The target was a DUF5685 family protein from Oscillibacter. Its site was a mostly helical surface, with nonpolar and aromatic side chains lying among charged ones.

Target sequence: RAVDEPVRRRVLEQLLYHLGRWIYLVDAADDLVKDFRSGCYNPVALRYGLEQGLWTEESRRSFAATLDHSIHMMVTAYELWDFGVWTPVLEKTLYTGLFHVGKAVLDGTFRRGGNQRETQERST

Starting minibinder, 63 residues in three helices: MSKELFEEIIALAYSIGDEDDALEALKKMYEVLVEFYKKKGENSEDFKEIEKLGKKIIKKKKQ

Backbone model:
């Protein structure tokens, strides 16, 4: 009741904040090459000192750790509250979906041509 | 557009007051996630399952 409401607010604030942060970072990372070619500002390129919008091994690993930290903060919040009917959506998102998207963005597999293009074209 | 989505999510996180607001926030979170996955061209089994589960929840509330 009163105890549940303060916990609910803090849990949702942490969950949503880190989801927004994760989306922001992944979206910026996905645009690295495009933003470089267009001469546009990219916050990830600036933060990690990336040349030509391309990862080094070290910067890629550091960025992956940053993404994973936000997901773990979301999981921590998720485990503190019962989200009712939304639980299956959150569980699949937090334990699987976000990790797969982050990896795909860092690997560049969705934006590469050739054999990787086949998977993208099938998805439309 | 991603900056706008991030700011929208953050504003929603700080406006949550009661359980009805919390449930609406979760629905909006789902809608943002689906839009994000579609924008990135994601068609993994994970995304398909997430979308299916969320549609089922929304459909039950509309009945």
């Amino acid at each position: 009741r009163a105890v549940d409401e303060p916990v609910r607010r803090r849990v949702l604030e942490q969950l949503l904040y880190h989801l927004g942060r994760w989306i922001y970072l992944v979206d910026a990372a996905d645009d690295l090459v495009k933003d470089f070619r267009s001469g546009c500002y990219n916050p990830v390129a600036l933060r990690y000192g990336l040349e030509q919008g391309l990862w080094t091994e070290e910067s890629r690993r550091s960025f992956a750790a940053t993404l994973d930290h936000s997901i773990h903060m979301m999981v921590t919040a998720y485990e503190l509250w019962d989200f009712g009917v939304w639980t299956p959506v959150l569980e699949k998102t937090l334990y699987t979906g976000l990790f797969h998207v982050g990896k795909a963005v860092l690997d560049g597999t969705f934006r590469r041509g050739g054999n990787q293009r086949e998977t993208q074209e099938r998805s439309t | 557009m991603s900056k706008e989505l991030f700011e929208e999510i953050i504003a929603l996180a700080y406006s949550i007051g009661d359980e009805d607001d919390a449930l609406e926030a979760l629905k909006k979170m789902y809608e943002v996630l689906v839009e994000f996955y579609k924008k990135k061209g994601e068609n993994s089994e994970d995304f398909k399952e997430i979308e299916k589960l969320g549609k089922k929840i929304i459909k039950k509330k509309k009945q």

All structures and binding outcomes here were predicted from modelled interfaces, and none was measured.

At the start, binder helix 1 lay along the target from L16 to Y24. Helix 2 ran from target R8 past W86 to D27 and D30, and helix 3 followed the target from V85 to H100. Every mutation was made in the binder, and each mutant was compared with the parent sequence, meaning the best design so far.

The first mutant combined L23F and L26F in helix 2. L23 had no lasting contact, while L26 sat against target L12, F83 and W86. Carrying both phenylalanines, the binder was predicted to be weaker than the parent sequence. It could not be placed reliably on the target. A ring may have been too bulky at position 26, though the mutations were not tested separately.

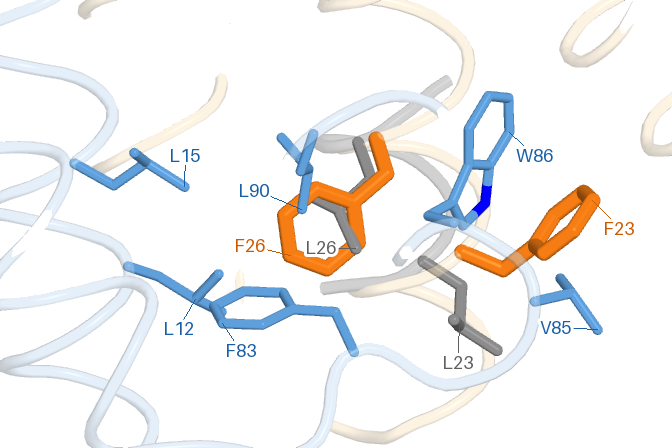
L26F and L23F, with old side chains in gray, new ones in orange, and target L12, L15, F83, V85, W86 and L90 in blue. Only one of the repeated predictions is pictured each time, with dashes for its possible hydrogen bonds; the text goes by what most predictions agree on, which may be fewer bonds.

E19Y changed a loop residue that grazed target R8, and L33K changed a helix 2 residue resting on target T93. This mutant looked like a large step backward in predicted binding, with no dependable pose. Burying a lysine's charge in place of leucine was a plausible cost, but the tyrosine could also have contributed.

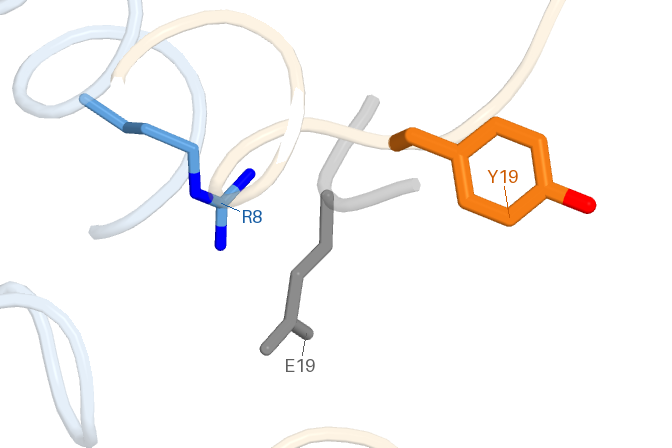
E19Y near target R8, with the mutant laid onto the earlier design's pose.

L53D, made alone, replaced a helix 3 leucine that touched target P88 and V89. The thing to know about this mutation was that it greatly weakened the modelled interaction. No trustworthy pose emerged. In this sequence, the aspartate probably gave up nonpolar contact without gaining enough in return for its charge.

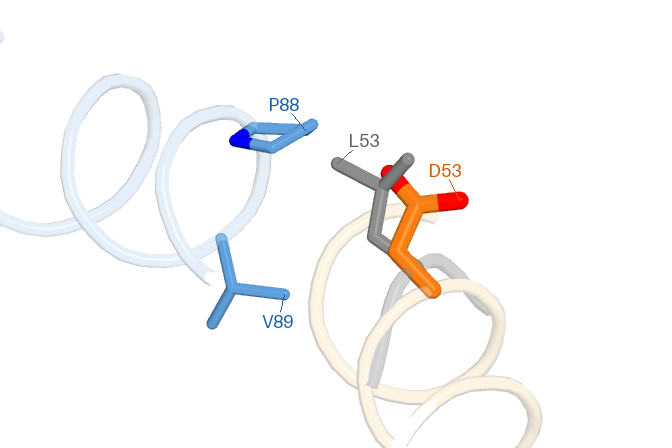
L53D beside target P88 and V89.

S2N came paired with D46I. Near the binder's N terminus, S2 hydrogen bonded to target D27. In helix 3, D46 formed a salt bridge with target K92, hydrogen bonded to H100 and touched G97. The pair was flagged as about equal to the parent sequence in predicted binding and was not kept. N2 preserved the hydrogen bond, and I46 lay against target T96 and H100, so new packing may have offset the lost polar contacts.

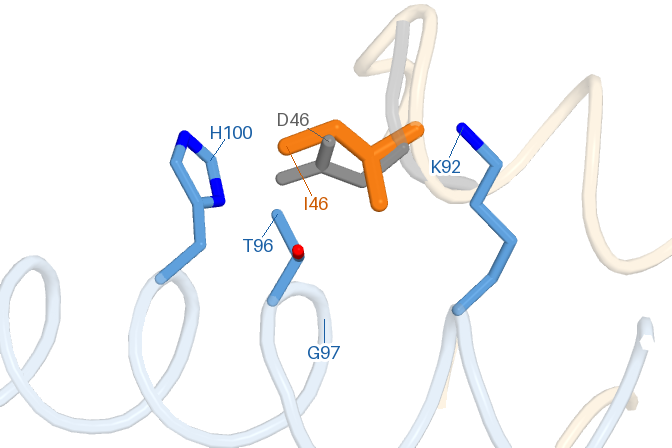
D46I with target K92, T96, G97 and H100.

F6Y added a hydroxyl to a helix 1 ring that lay over target G20, R21 and Y24. Set against the parent sequence, its computed binding was superior, and the mutation was carried forward. Y6 covered target G20, I23 and Y24, while binder I10 gained contact with target G20 and binder L12 with target L16. No hydrogen bond appeared for the hydroxyl, so the benefit may have come from better seating of the helix.

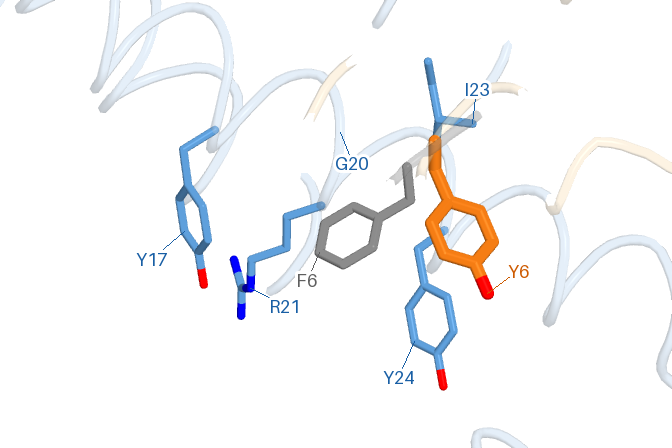
F6Y among target Y17, G20, R21, I23 and Y24.

The next mutant joined Y6F, at that same ring, to K40W in helix 2, where the lysine formed salt bridges with target D27 and D30. With these mutations, the binder was expected to bind more weakly than the parent sequence. F6 resumed its earlier contacts, W40 spread over target V26, D27, D30, V105 and F110, and binder K39 took up a salt bridge to target D27. Losing the tyrosine could have explained the decline, which left the tryptophan's own effect uncertain.

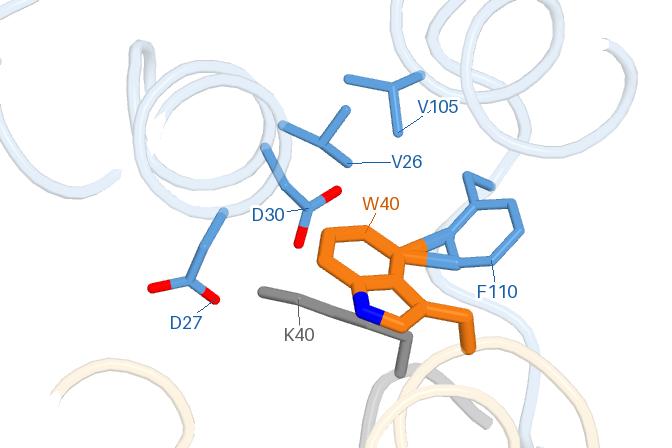
K40W with target V26, D27, D30, V105 and F110.

I10L, Y30L and K40R were tried together. I10 in helix 1 touched target Y17 and G20, Y30 in helix 2 leaned on target W86, and K40 paired with the two target aspartates. In the prediction, this mutant looked like a major setback, and its placement was uncertain. Removing the ring beside target W86 or reshaping the charged side chain may have hurt, but no single mutation could be blamed.

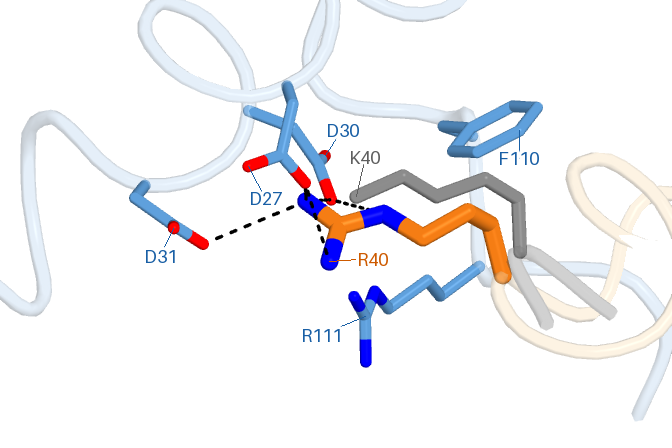
K40R with target D27, D30, D31, F110 and R111.

Another mutant carried L33I, D46Y and I57P. L33 met target T93, D46 paired with target K92, and I57 in helix 3 rested on target V85 and W86. Together, the mutations sharply weakened the predicted interaction and left no reliable pose. Proline lacks the backbone hydrogen bond donor that a helix uses, making I57P a reasonable but unproven suspect.

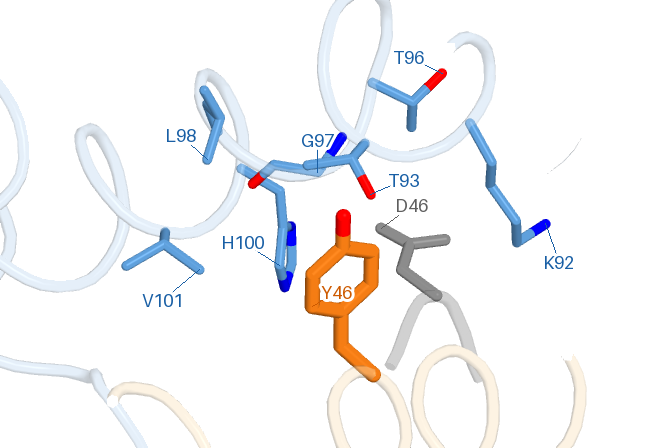
D46Y among target K92, T93, T96, G97, L98, H100 and V101.

S2N was then combined with G17Q, in the loop after helix 1. S2 touched target D27, and G17 only brushed target R9. This pair was flagged as probably tighter than the parent sequence in the model, and both mutations were kept. N2 had no persistent contact and Q17 merely grazed target E5, so the contacts did not explain the gain.

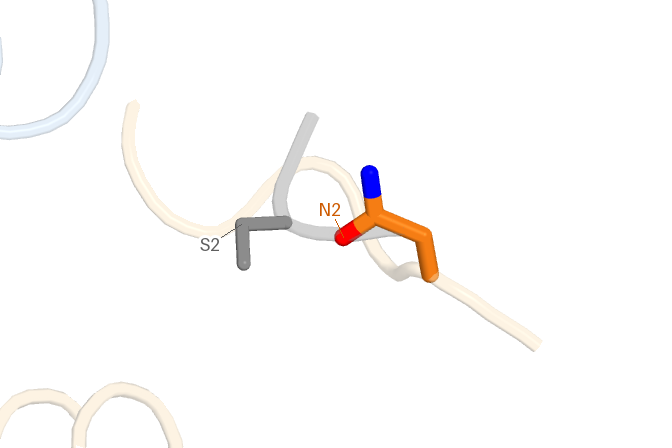
S2N, with the old binder laid onto the new pose.

K27E and D46I came next. K27 in helix 2 lay against target W86, while D46 contacted target K92, G97 and H100. Compared with the parent sequence, the mutant had superior predicted binding and replaced it. E27 still touched target W86, and I46 met target K92, T96 and H100. Isoleucine may have suited the nonpolar parts of those side chains. However, D46I had earlier belonged to a neutral pair, so K27E or the changed background could have mattered.

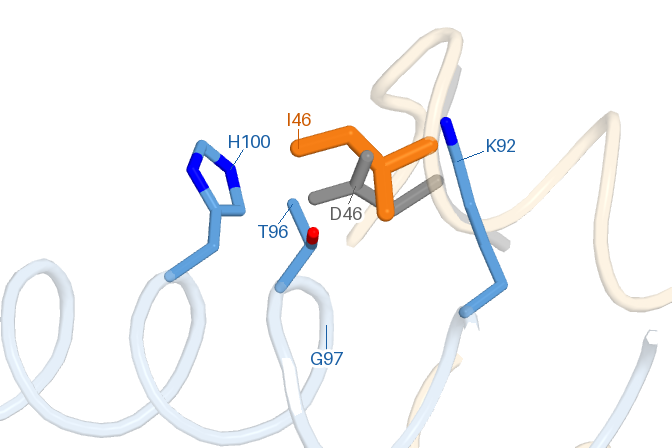
D46I beside target K92, T96, G97 and H100.

I46H and I57E exchanged two helix 3 isoleucines, the first on target K92, T96 and H100, the second on target V85 and W86. Carrying them, the binder was predicted to be far weaker than the parent sequence. H46 retained only target T96, and E57 stayed against target V85 and W86. Reduced packing at one position and a charge on a nonpolar patch at the other were both plausible costs.

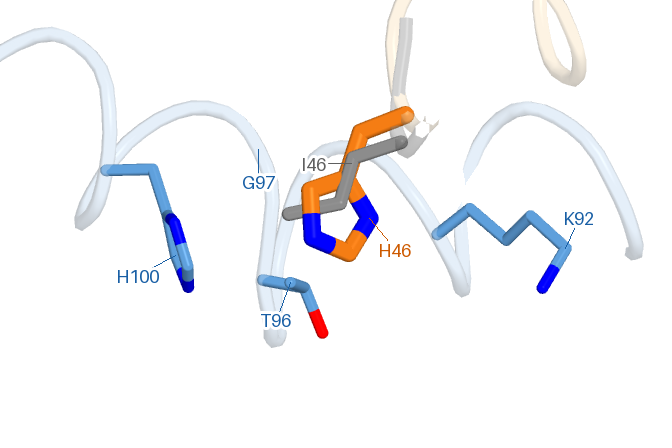
I46H with target K92, T96, G97 and H100.

Y37F, K39R, E42Q and L53D were made as a group. Y37 and K39 in helix 2 had no stable contacts, loop residue E42 hydrogen bonded to target H100, and L53 touched target P88. The mutant looked like an improvement in computed binding, and all four mutations were carried forward. F37 settled against target L98 and V101, Q42 also reached V101, and R39 remained free. D53 kept the contact with target P88 and formed a salt bridge to K92.

L53D alone had been very damaging in the starting design. With binder D46 now gone, target K92 may have been more available to balance the new aspartate. Alternatively, the added packing around target V101 may have outweighed a continuing cost.

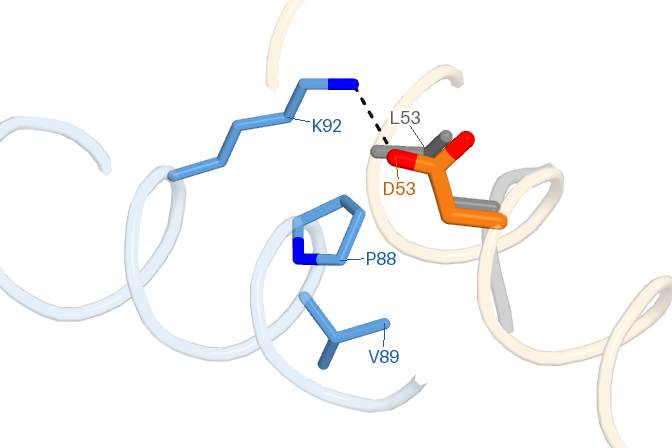
L53D with target P88, V89 and K92.

I10L was next paired with Y30W. I10 contacted target Y17 and G20, and Y30 contacted target W86. The thing to know about this pair was that it left the predicted interaction essentially unchanged, and it was not retained. L10 kept the same partners, while W30 touched target V89 as well as W86. Each replacement apparently did much the same job as the original.

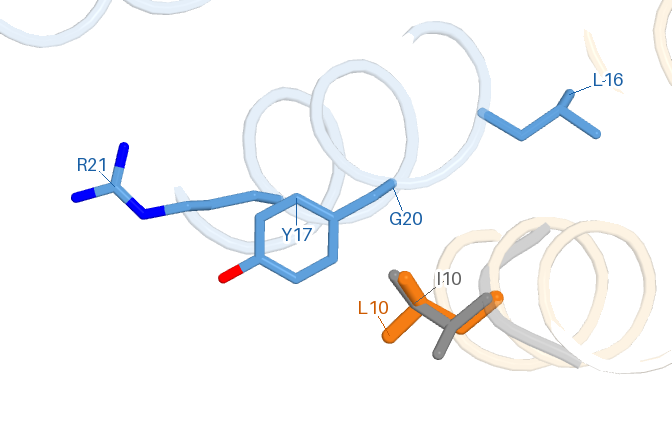
I10L among target L16, Y17, G20 and R21.

A25V, I57A and K61L spanned helices 2 and 3. A25 lightly touched target L12 and L16, I57 sat on target V85 and W86, and K61 had no regular partner. The mutant was flagged as tighter in predicted binding and became the parent sequence. V25 only grazed target L16, but A57 and L61 both met target V85 and W86. In the binder's loop, D18 gained a salt bridge to target R9, and D18 and D20 gained backbone hydrogen bonds to target R8, although salt bridges from binder E19 and E49 were lost. A small residue at 57 with leucine one turn later may have fitted the nonpolar patch better, but no mutation was isolated.

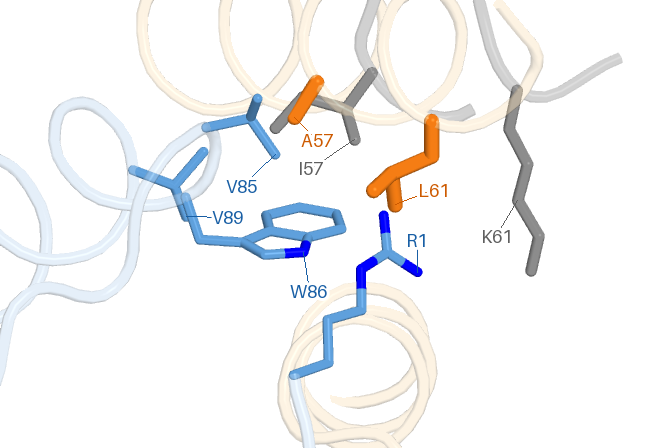
I57A and K61L with target R1, V85, W86 and V89.

A13L and Y14K altered neighbours in helix 1, where A13 rested on target L16 and Y14 skimmed target Y17. Against the parent sequence, modelled binding was indistinguishable, and neither was kept. L13 reached target E13, L16 and Y17, while K14 made no lasting contact. Binder I10 lost its hold on target Y17 and G20, so gains and losses may have cancelled.

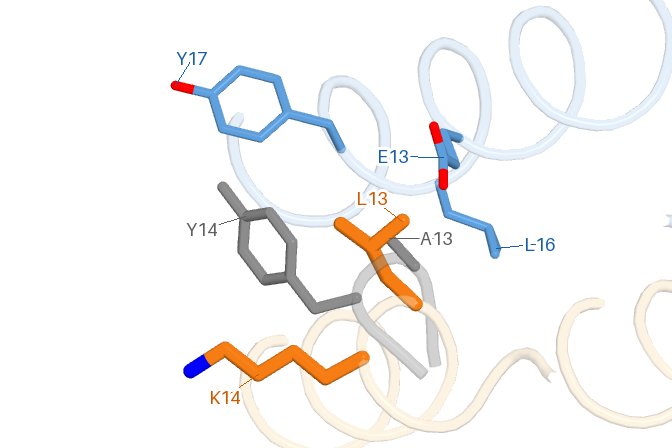
A13L and Y14K beside target E13, L16 and Y17.

K60L replaced a helix 3 lysine lying against target V85. Carrying it, the binder was predicted to be about the same as the parent sequence, which stayed in place. L60 also touched target V85, suggesting that the lysine's hydrocarbon stem had already supplied the useful contact.

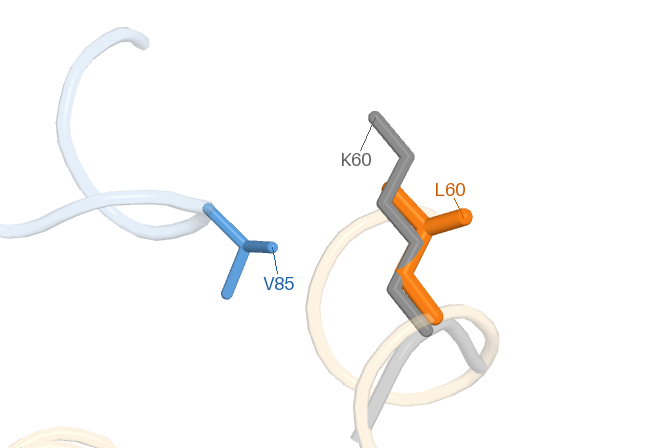
K60L beside target V85.

The best design overall was the one produced by A25V, I57A and K61L. It also carried S2N, F6Y, G17Q, K27E, Y37F, K39R, E42Q, D46I and L53D, and was predicted to bind far better than the starting minibinder.

Its sequence: MNKELYEEIIALAYSIQDEDDALEVLEKMYEVLVEFFKRKGQNSEIFKEIEKDGKKAIKKLKQ

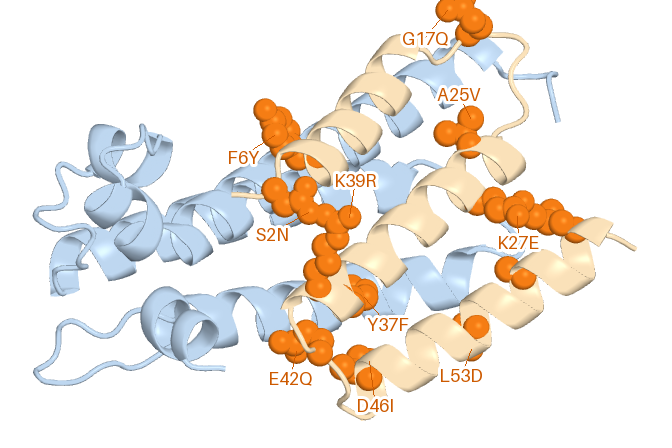
The whole final complex, with the target in pale blue, the binder in pale orange, and side chains that differ from the start as orange spheres.

For this target, the predictions favored a broad nonpolar face across all three binder helices. In helix 1, tyrosine at 6, against target G20, I23 and Y24, was the only gain traced to a single mutation. Binder I9, I10 and A13 continued that face toward target L16. Helix 2 presented L26 and an aromatic residue at 30 to target W86, M29 and L33 to target L19, and F36 and F37 to target V101. Helix 3 placed I46 and I50 around target K92, and A57 and L61 on target V85 and W86. Several of these positions were never varied, so their support came from modelled contacts alone.

The predictions also favored designs with complementary charges: binder K40 with target D27 and D30, binder D18 with target R9, and binder D53 with target K92, the last only in a background that had lost D46 and gained other mutations. Extra bulk at 13 or a leucine at 60 brought no evident benefit. The changes they argued against were L53D alone in the starting design and, with the caution that these came in combinations, phenylalanines at 23 and 26, leucine at 30, lysine at 33, tryptophan or arginine at 40, histidine or tyrosine at 46, and proline or glutamate at 57.